# Nanobody variants against a barstar family protein from Cyanophyceae

Target, a barstar family protein: MVSVEIELAKINDWESFHECFAIAMGFPKFYGKNMNAWEDCMLDISRPTTQGMTKVAVPQGEDLVLILSDASEFLEQHMEIFTALLNSTANVNRAKISIPGASKILLLLV

Starting nanobody, numbered sequentially along the chain: QVQLVESGGGLVQAGGSLRLSCAASGIVFNIFSLAWYRQDPGKQRALVARIALRGLTEYDDSVKGRFTISRDNAKNTVHLQMNSLKPEDTAVYYCNAQMLGTTDEYWGQGTQVTVSS

Co-folded model of the target and the binder:
């Protein structure tokens, strides 16, 4: 299991959301800073080194845990962004449901 | 049995356009990242353009602004629109499909593009 911490306190708008995830996950230079691009990057996390889109790689058969720190104030102040994160996470997991050994994304609120 | 079949290659004069197409059987592109590679004689295949499932694209610097990759999941195809062609674009072009989240991939047999001056 691979863990990445996302400091939600550093996210106060869409620009900081995309920047925070791009840094934490190592998204590529061509990252378009929209939720379709976010989903494309997160769909590809099981590619273990090479031509994958992210620096963070999760071995096949293992999952990614996103540790969402400082979640209580974020939920109160940025519910719209949080809802988009949940929806896109679900979209990524659903798209992989038929792929044997594909890594899923687990959210841990702390 | 998985098969990727390229088409649309050929001979074209400099400044012209070609549209490469790749059709798949035995797989459905809806879980694949798709790409076009080129191969020059004696060299390894090099990425020309890539398109991810939700539309995120990547291009080699030499083709930005001239080539456009697109996908049509309903028709199970990927395309490369090649505009403003130059003699240095001459190569064999290969379709590639890589299953999302894995290293499993498939290749076409290639289509020749020849650009004359």
């Amino acid at each position: 299991m691979v863990s990445v911490e996302i400091e939600l306190a550093k996210i106060n708008d869409w620009e900081s959301f995309h920047e925070c995830f791009a840094i934490a996950m190592g998204f590529p230079k061509f990252y378009g800073k929209n939720m379709n691009a976010w989903e494309d990057c997160m769909l590809d996390i099981s590619r273990p080194t090479t031509q994958g889109m992210t620096k963070v790689a999760v071995p096949q058969g293992e999952d990614l845990v996103l540790i969402l720190s400082d979640a209580s104030e974020f939920l109160e102040q940025h519910m719209e962004i949080f809802t988009a994160l949940l929806n896109s996470t679900a979209n990524v997991n659903r798209a992989k449901i038929s792929i044997p050994g594909a890594s899923k994304i687990l959210l841990l609120l702390v | 049995q998985v098969q990727l079949v390229e088409s649309g290659g050929g001979l074209v004069q400099a400044g012209g356009s070609l549209r490469l197409s790749c059709a798949a059987s035995g797989i459905v592109f809806n879980i694949f990242s798709l790409a076009w590679y080129r191969q020059d004689p004696g060299k390894q295949r090099a990425l020309v353009a890539r398109i991810a499932l939700r539309g995120l694209t990547e291009y080699d610097d030499s083709v930005k602004g001239r080539f456009t990759i697109s996908r049509d999941n309903a028709k199970n195809t990927v395309h490369l629109q090649m505009n403003s062609l130059k003699p240095e674009d001459t190569a064999v072009y290969y379709c590639n499909a890589q299953m999302l989240g894995t290293t499993d991939e498939y290749w076409g047999q290639g289509t020749q593009v020849t650009v004359s001056s």

All structures and outcomes here are computational predictions, and none has been tested in the laboratory.

## CDR3 and CDR2 around target Leu43, Asp40 and Arg47

The L100D variant ranks far lower than the template, the best design so far, which at this point is the starting nanobody. Binder Leu100, in CDR3, rests against target Leu43, whereas with aspartate the complex cannot be placed reliably. A carboxylate is probably costly to bury against this hydrophobic side chain, especially near acidic target Asp44.

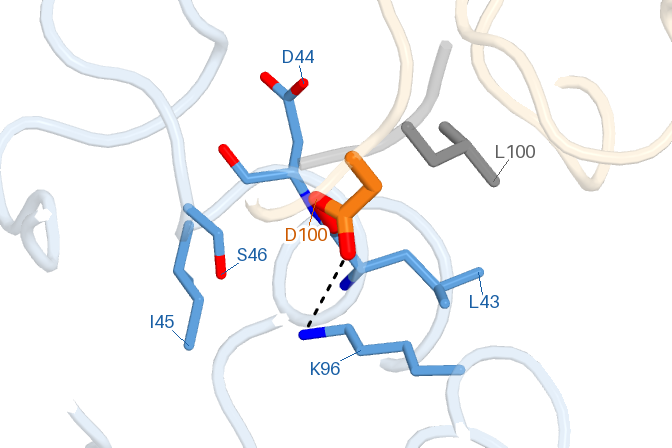
L100D near target Leu43, Asp44 and Lys96, with the old side chain in gray, the new one in orange and target residues in blue. Dashes in these pictures mark polar contacts in a single prediction; the text counts only contacts that most of the models share.

With L56F, in CDR2, predicted binding is much weaker. Binder Leu56 lies against target Phe30 and Asp40, and its backbone forms a hydrogen bond to Asp40. Phenylalanine gives no dependable binding geometry. It is also hydrophobic, so the likely difficulty is fitting a large, rigid ring into this space.

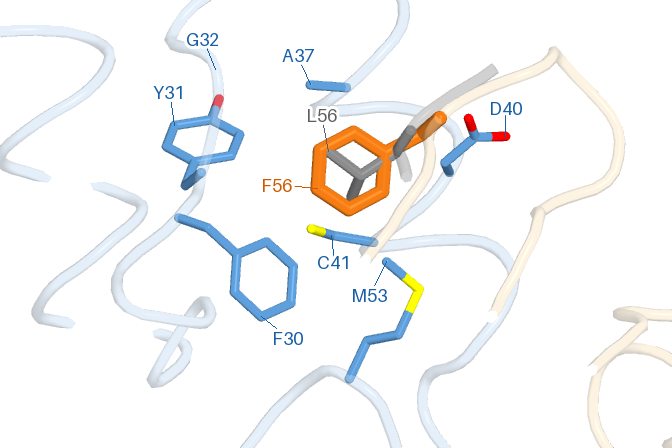
L56F among target Phe30, Tyr31, Ala37, Asp40 and Met53.

L56I also ranks far worse, and its placement on the target is uncertain. Isoleucine matches leucine in size and hydrophobicity but branches closer to the backbone. That difference may disturb both the fit against target Phe30 and the loop conformation that reaches Asp40.

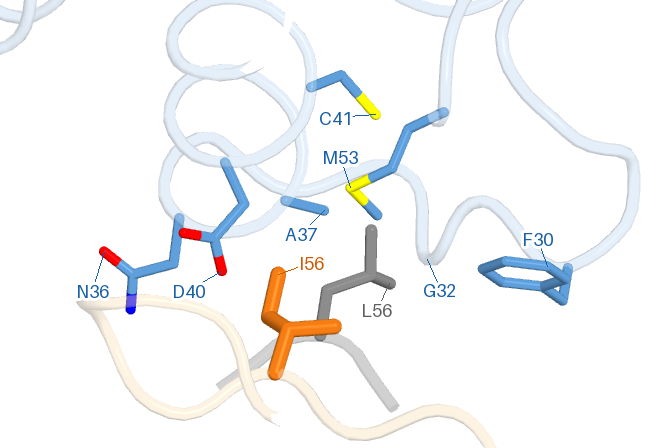
L56I beside target Phe30, Ala37, Asp40 and Met53.

Q98N leaves the ranking essentially unchanged. Binder Gln98, in CDR3, touches target Arg47 and hydrogen-bonds to it, and asparagine does the same. The shorter amide evidently still reaches its partner. The template keeps glutamine.

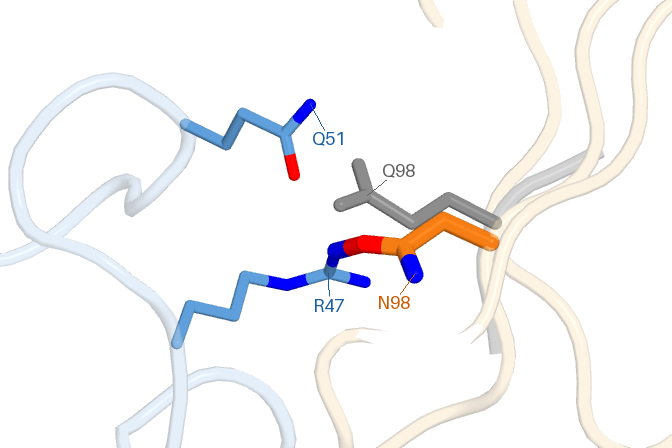
Q98N with target Arg47 and Gln51.

L56D is predicted to destabilize the complex severely, and no reliable arrangement of the chains emerges. Aspartate branches much as leucine does, but it would bring a negative charge next to target Asp40 and remove the nonpolar surface that meets Phe30. Either could contribute to the loss.

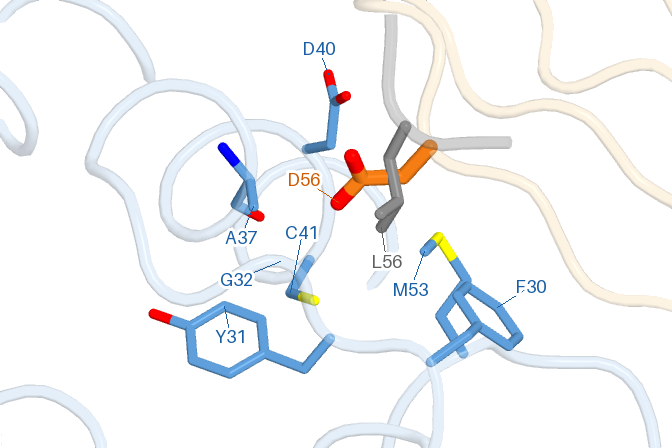
L56D with target Phe30, Ala37, Asp40 and Met53.

For G101K, the ranking is far lower. Binder Gly101, in CDR3, only grazes target Leu43, Asp44, Ser46, Arg47 and Gln60, yet the lysine variant has no well-defined bound position. Sparse contact need not mean free space: the loop may rely on glycine's small size or backbone flexibility.

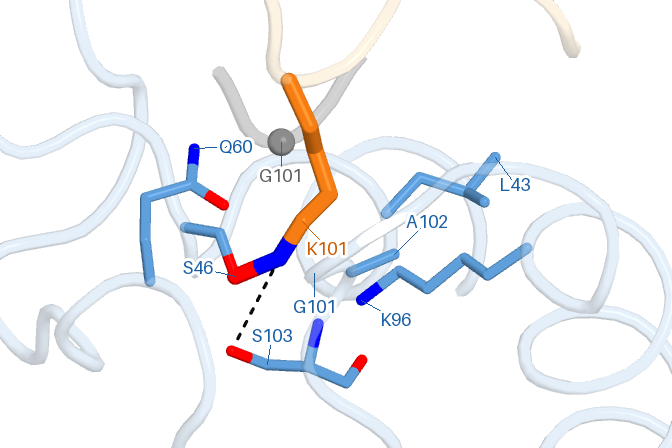
G101K near target Leu43, Ser46, Gln60 and Lys96.

The Q98R variant ranks far higher. In place of glutamine's contacts with target Arg47, binder Arg98 forms a salt bridge with target Asp44. Elsewhere, binder Leu100 now touches Asp44, the backbone of binder Gly101 hydrogen-bonds to it, and binder Leu56 gains contact with target Ala37. A long, positive side chain plausibly suits this acidic stretch and helps the neighboring loop settle. Q98R is carried into the template.

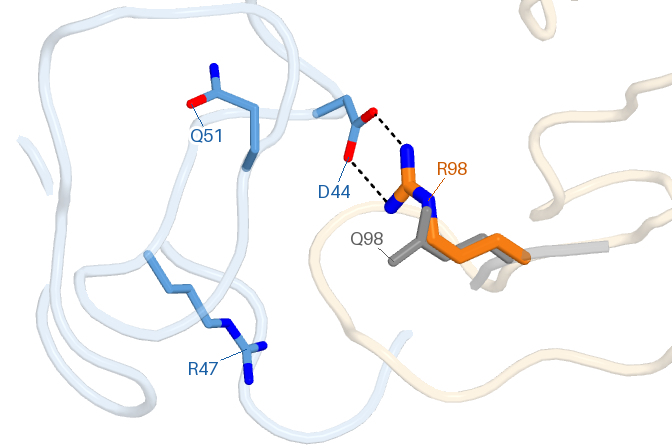
Q98R with target Asp44, Arg47 and Gln51.

## CDR2 and CDR3 along the target's acidic helix

With L53H, in CDR2, predicted binding is much weaker than for the updated template. Like leucine, histidine touches target Leu43 and keeps the backbone hydrogen bond to Asp40. Binder Arg54 even gains a hydrogen bond to target Asn36 and closer contact with Glu39. These contacts do not explain the drop, although the polar imidazole may be a poor partner for Leu43.

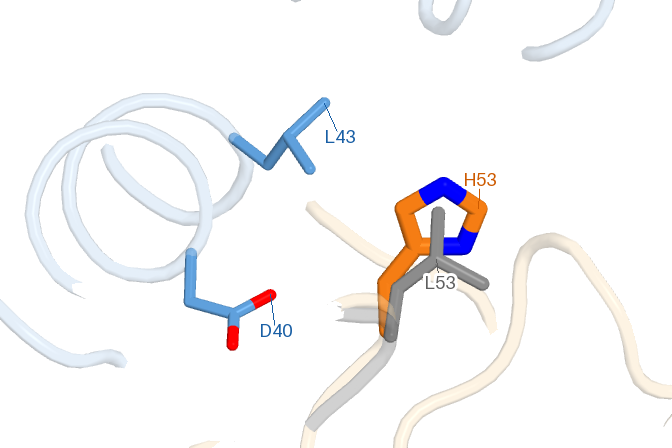
L53H next to target Asp40 and Leu43.

G101A ranks lower. In the current template, the backbone of binder Gly101 hydrogen-bonds to target Asp44 and Arg47, while alanine loses these bonds and touches target Ala102 instead. Binder Met99 also loses contact with target Ile99, and binder Leu100 with Asp44. Together with the lysine result, this suggests that even a small side chain displaces the loop.

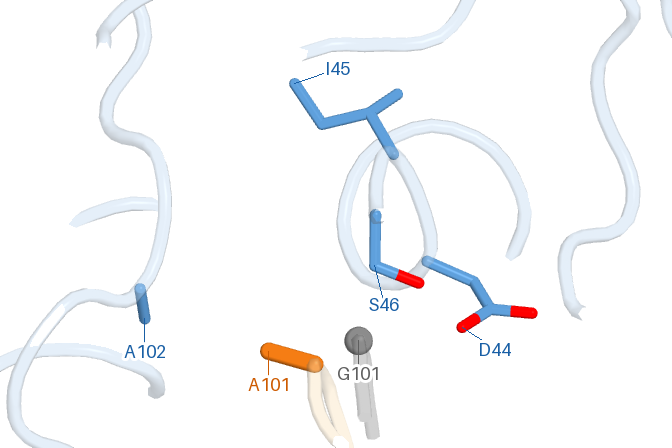
G101A with target Asp44, Ile45, Ser46 and Ala102.

The L56N variant ranks far worse. Binder Leu56 now sits among target Phe30, Ala37, Asp40 and Met53. Asparagine retains Ala37, Asp40 and the backbone hydrogen bond, but loses the hydrophobic partners Phe30 and Met53. Binder Gly55 also gives up its hydrogen bond to Asp40, and binder Met99 its contact with target Ile99. An amide of similar size apparently cannot replace leucine's nonpolar tip.

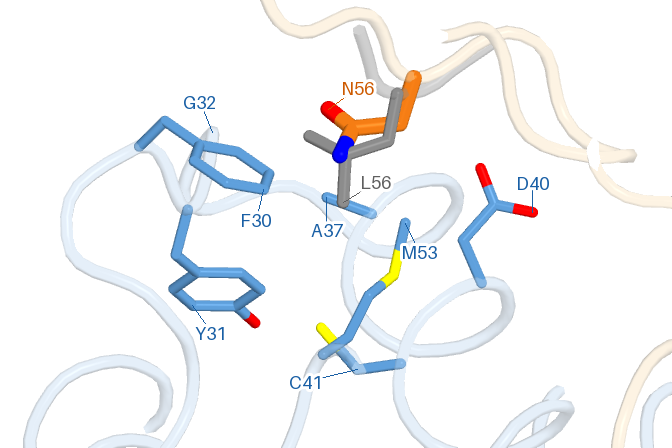
L56N surrounded by target Phe30, Ala37, Asp40 and Met53.

## CDR1 and the neighboring CDR2 turn

F29Y is predicted to stabilize the complex. Neither phenylalanine nor tyrosine at this CDR1 position touches the target consistently, but the surrounding contacts shift. Binder Asn30 now meets target Ile99, which binder Ile31 and Met99 leave, and binder Phe32 comes against target Asp40 and Leu43. The salt bridge from binder Arg98 to target Asp44 is lost. The added hydroxyl therefore seems to act indirectly, perhaps by changing how CDR1 sits. F29Y joins Q98R in the template.

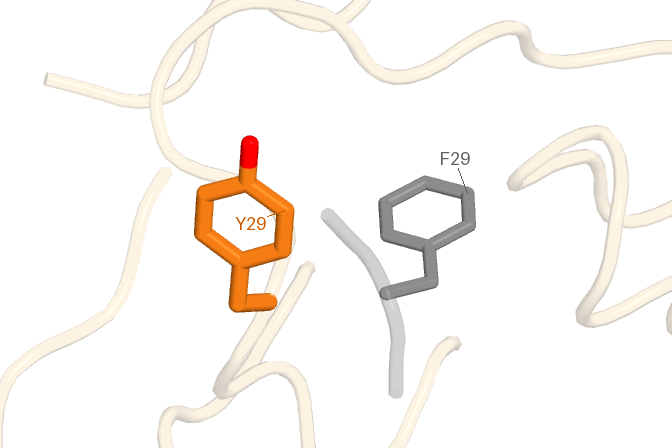
F29Y, with the old binder superimposed on the new pose and no target residue near enough to be drawn.

R54D ranks far lower. Binder Arg54, in CDR2, forms a salt bridge with target Glu39, lies along Asn36 and Asp40, and hydrogen-bonds to Asp40 through its backbone. With aspartate, no trustworthy complex is predicted. Reversing the charge beside Glu39 and Asp40 probably turns attraction into repulsion, and the shorter side chain offers less surface to the helix.

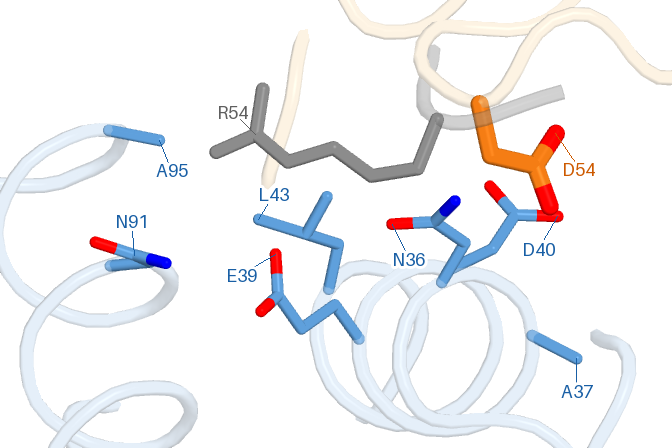
R54D facing target Asn36, Glu39, Asp40 and Leu43.

Predicted binding is weaker with G55D. The backbone of binder residue 55 hydrogen-bonds to target Asp40 in both template and variant, so no lost contact accounts for the result. A new carboxylate near Asp40 may be repelled, or the turn may favor glycine's backbone angles.

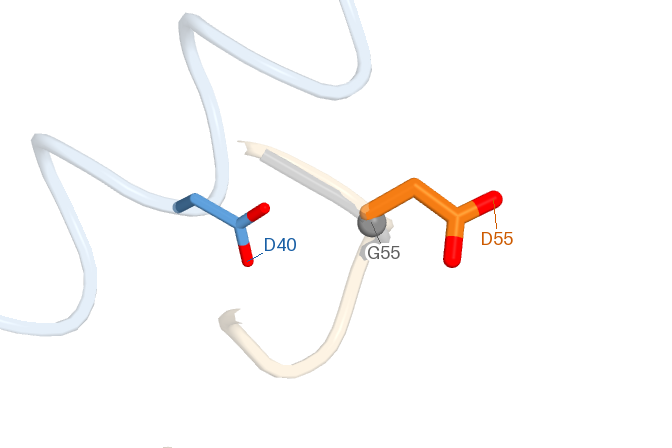
G55D beside target Asp40.

## CDR3 and CDR1 near target Arg47 and Ile99

T102S ranks about level with the template and is not kept. Binder Thr102, in CDR3, hydrogen-bonds to target Arg47 through its backbone, and serine preserves that bond. Threonine's extra methyl group appears to contribute little.

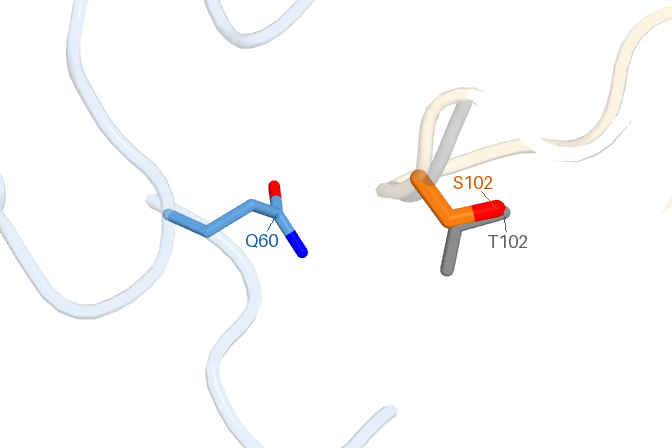
T102S near target Gln60.

N30G makes no appreciable difference to predicted binding. Binder Asn30, in CDR1, touches target Ile99, while glycine has no lasting contact with the target. This pairing of a polar amide with a hydrophobic side chain seems dispensable. The template retains asparagine.

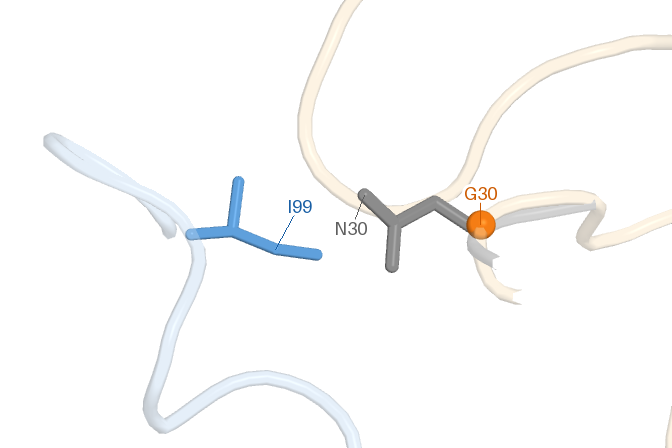
N30G next to target Ile99.

The T102Y variant ranks neither better nor worse. Tyrosine keeps the backbone hydrogen bond to target Arg47 and adds contact with Ile99, without a net predicted gain. As with serine, the result suggests that this position contributes mainly through its backbone. Threonine stays.

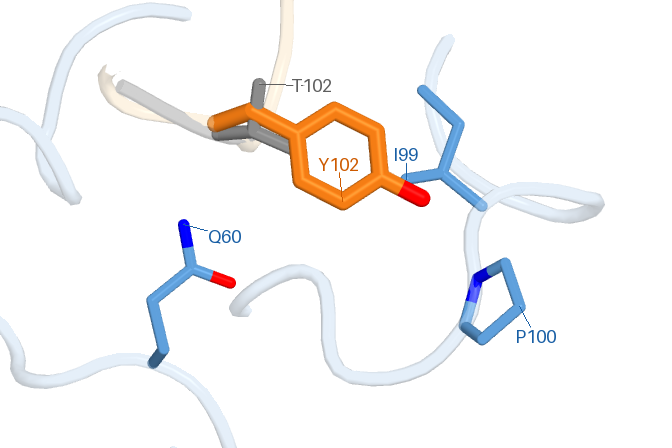
T102Y with target Gln60, Ile99 and Pro100.

## CDR2 between target Phe30 and Leu43

L56H ranks worse than the template. Histidine keeps leucine's contacts with target Phe30, Ala37 and Asp40, including the backbone hydrogen bond. It also touches Tyr31 and hydrogen-bonds to the backbone of target Phe30 and Gly32, but loses Met53. The new polar bonds may partly offset a poorer hydrophobic fit, which would explain a milder penalty than those of the other replacements, though the templates differ.

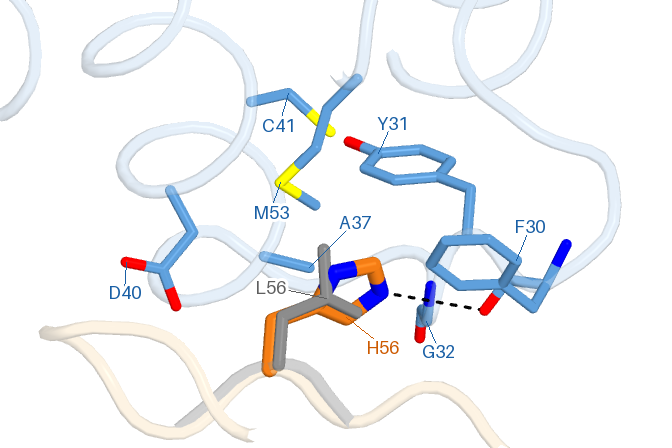
L56H among target Phe30, Tyr31, Gly32, Asp40 and Met53.

With L53Y, the ranking is about the same. Tyrosine maintains the contact with target Leu43 and the backbone hydrogen bond to Asp40. Binder Tyr29 gains contact with target Ile99 and Pro100, and binder Arg54 hydrogen-bonds to target Asn36, while binder Asn30 leaves Ile99 and binder Thr103 leaves target Pro48. Since this larger ring is tolerated, histidine's penalty here more likely reflects polarity than bulk. Leucine remains in the template.

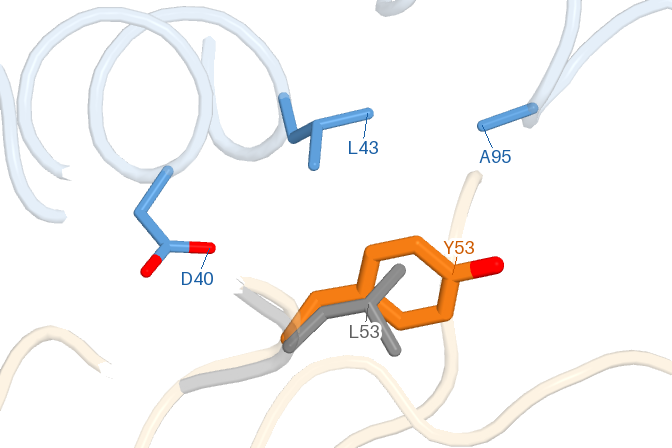
L53Y with target Asp40, Leu43 and Ala95.

E58D leaves predicted binding much as it was and is not adopted. Binder Glu58, in CDR2, rests against target Phe30, and the shorter aspartate still reaches that ring. Side-chain length seems to matter little over this range, while the role of the charge remains untested.

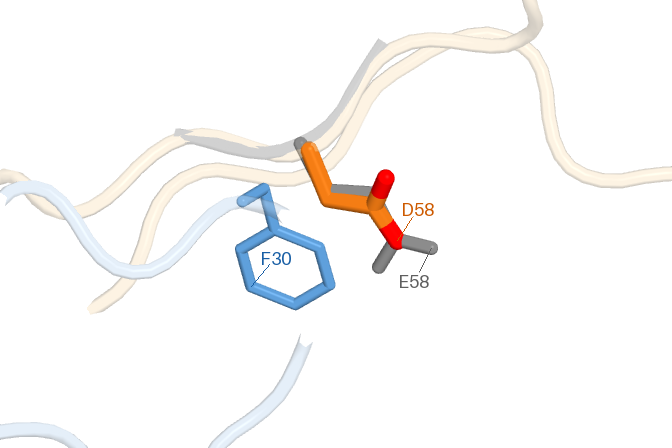
E58D beside target Phe30.

## The interface as a whole

The best design is Q98R+F29Y, which ranks far higher than the starting nanobody and has a confidently predicted interface.

Its sequence is: QVQLVESGGGLVQAGGSLRLSCAASGIVYNIFSLAWYRQDPGKQRALVARIALRGLTEYDDSVKGRFTISRDNAKNTVHLQMNSLKPEDTAVYYCNARMLGTTDEYWGQGTQVTVSS

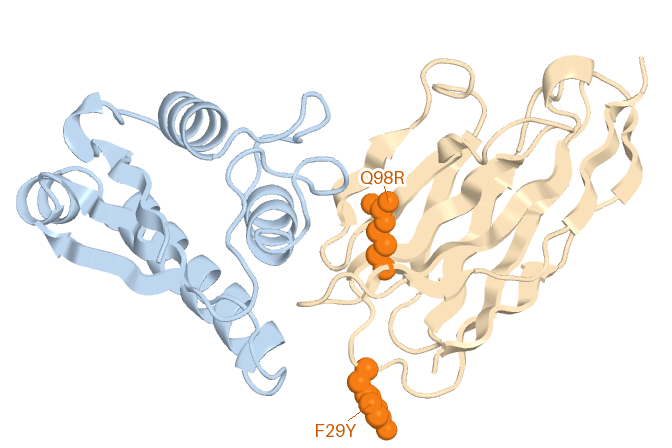
The final complex, with the target in pale blue, the binder in pale orange and the side chains that differ from the start as orange spheres.

The predictions favor a binder whose CDR2 wraps around target Asp40, with the backbone of binder residues 53 to 56 supplying hydrogen bonds. Binder position 54 favors arginine, which pairs with target Glu39, and position 55 favors glycine over aspartate. Position 56 favors leucine over every alternative tried, apparently for both its shape and its hydrophobicity against target Phe30, Ala37 and Met53. Position 53 accepts leucine or tyrosine against target Leu43, but not histidine.

In CDR3, the predictions favor hydrophobic leucine at binder position 100, which in the best design meets target Leu43, Ala95, Lys96 and Ile99. They favor glycine at 101, whose backbone now bonds to target Gln60, and arginine at 98. In the best design, Arg98 lies against target Arg47 despite the like charge and hydrogen-bonds to the backbone of target Gln51, so its value cannot be assigned to the Asp44 salt bridge alone. In CDR1, tyrosine is favored at binder position 29, possibly because it helps place binder Phe32 against target Asp40, Leu43, Asp44 and Met53.

Binder positions 30, 58 and 102 tolerate the changes tried, and added contacts alone do not ensure a higher ranking. The changes to avoid, by these predictions, are new acidic side chains facing the target's Glu39 to Asp44 stretch, polar or differently shaped replacements for binder Leu56, and added bulk at binder Gly101.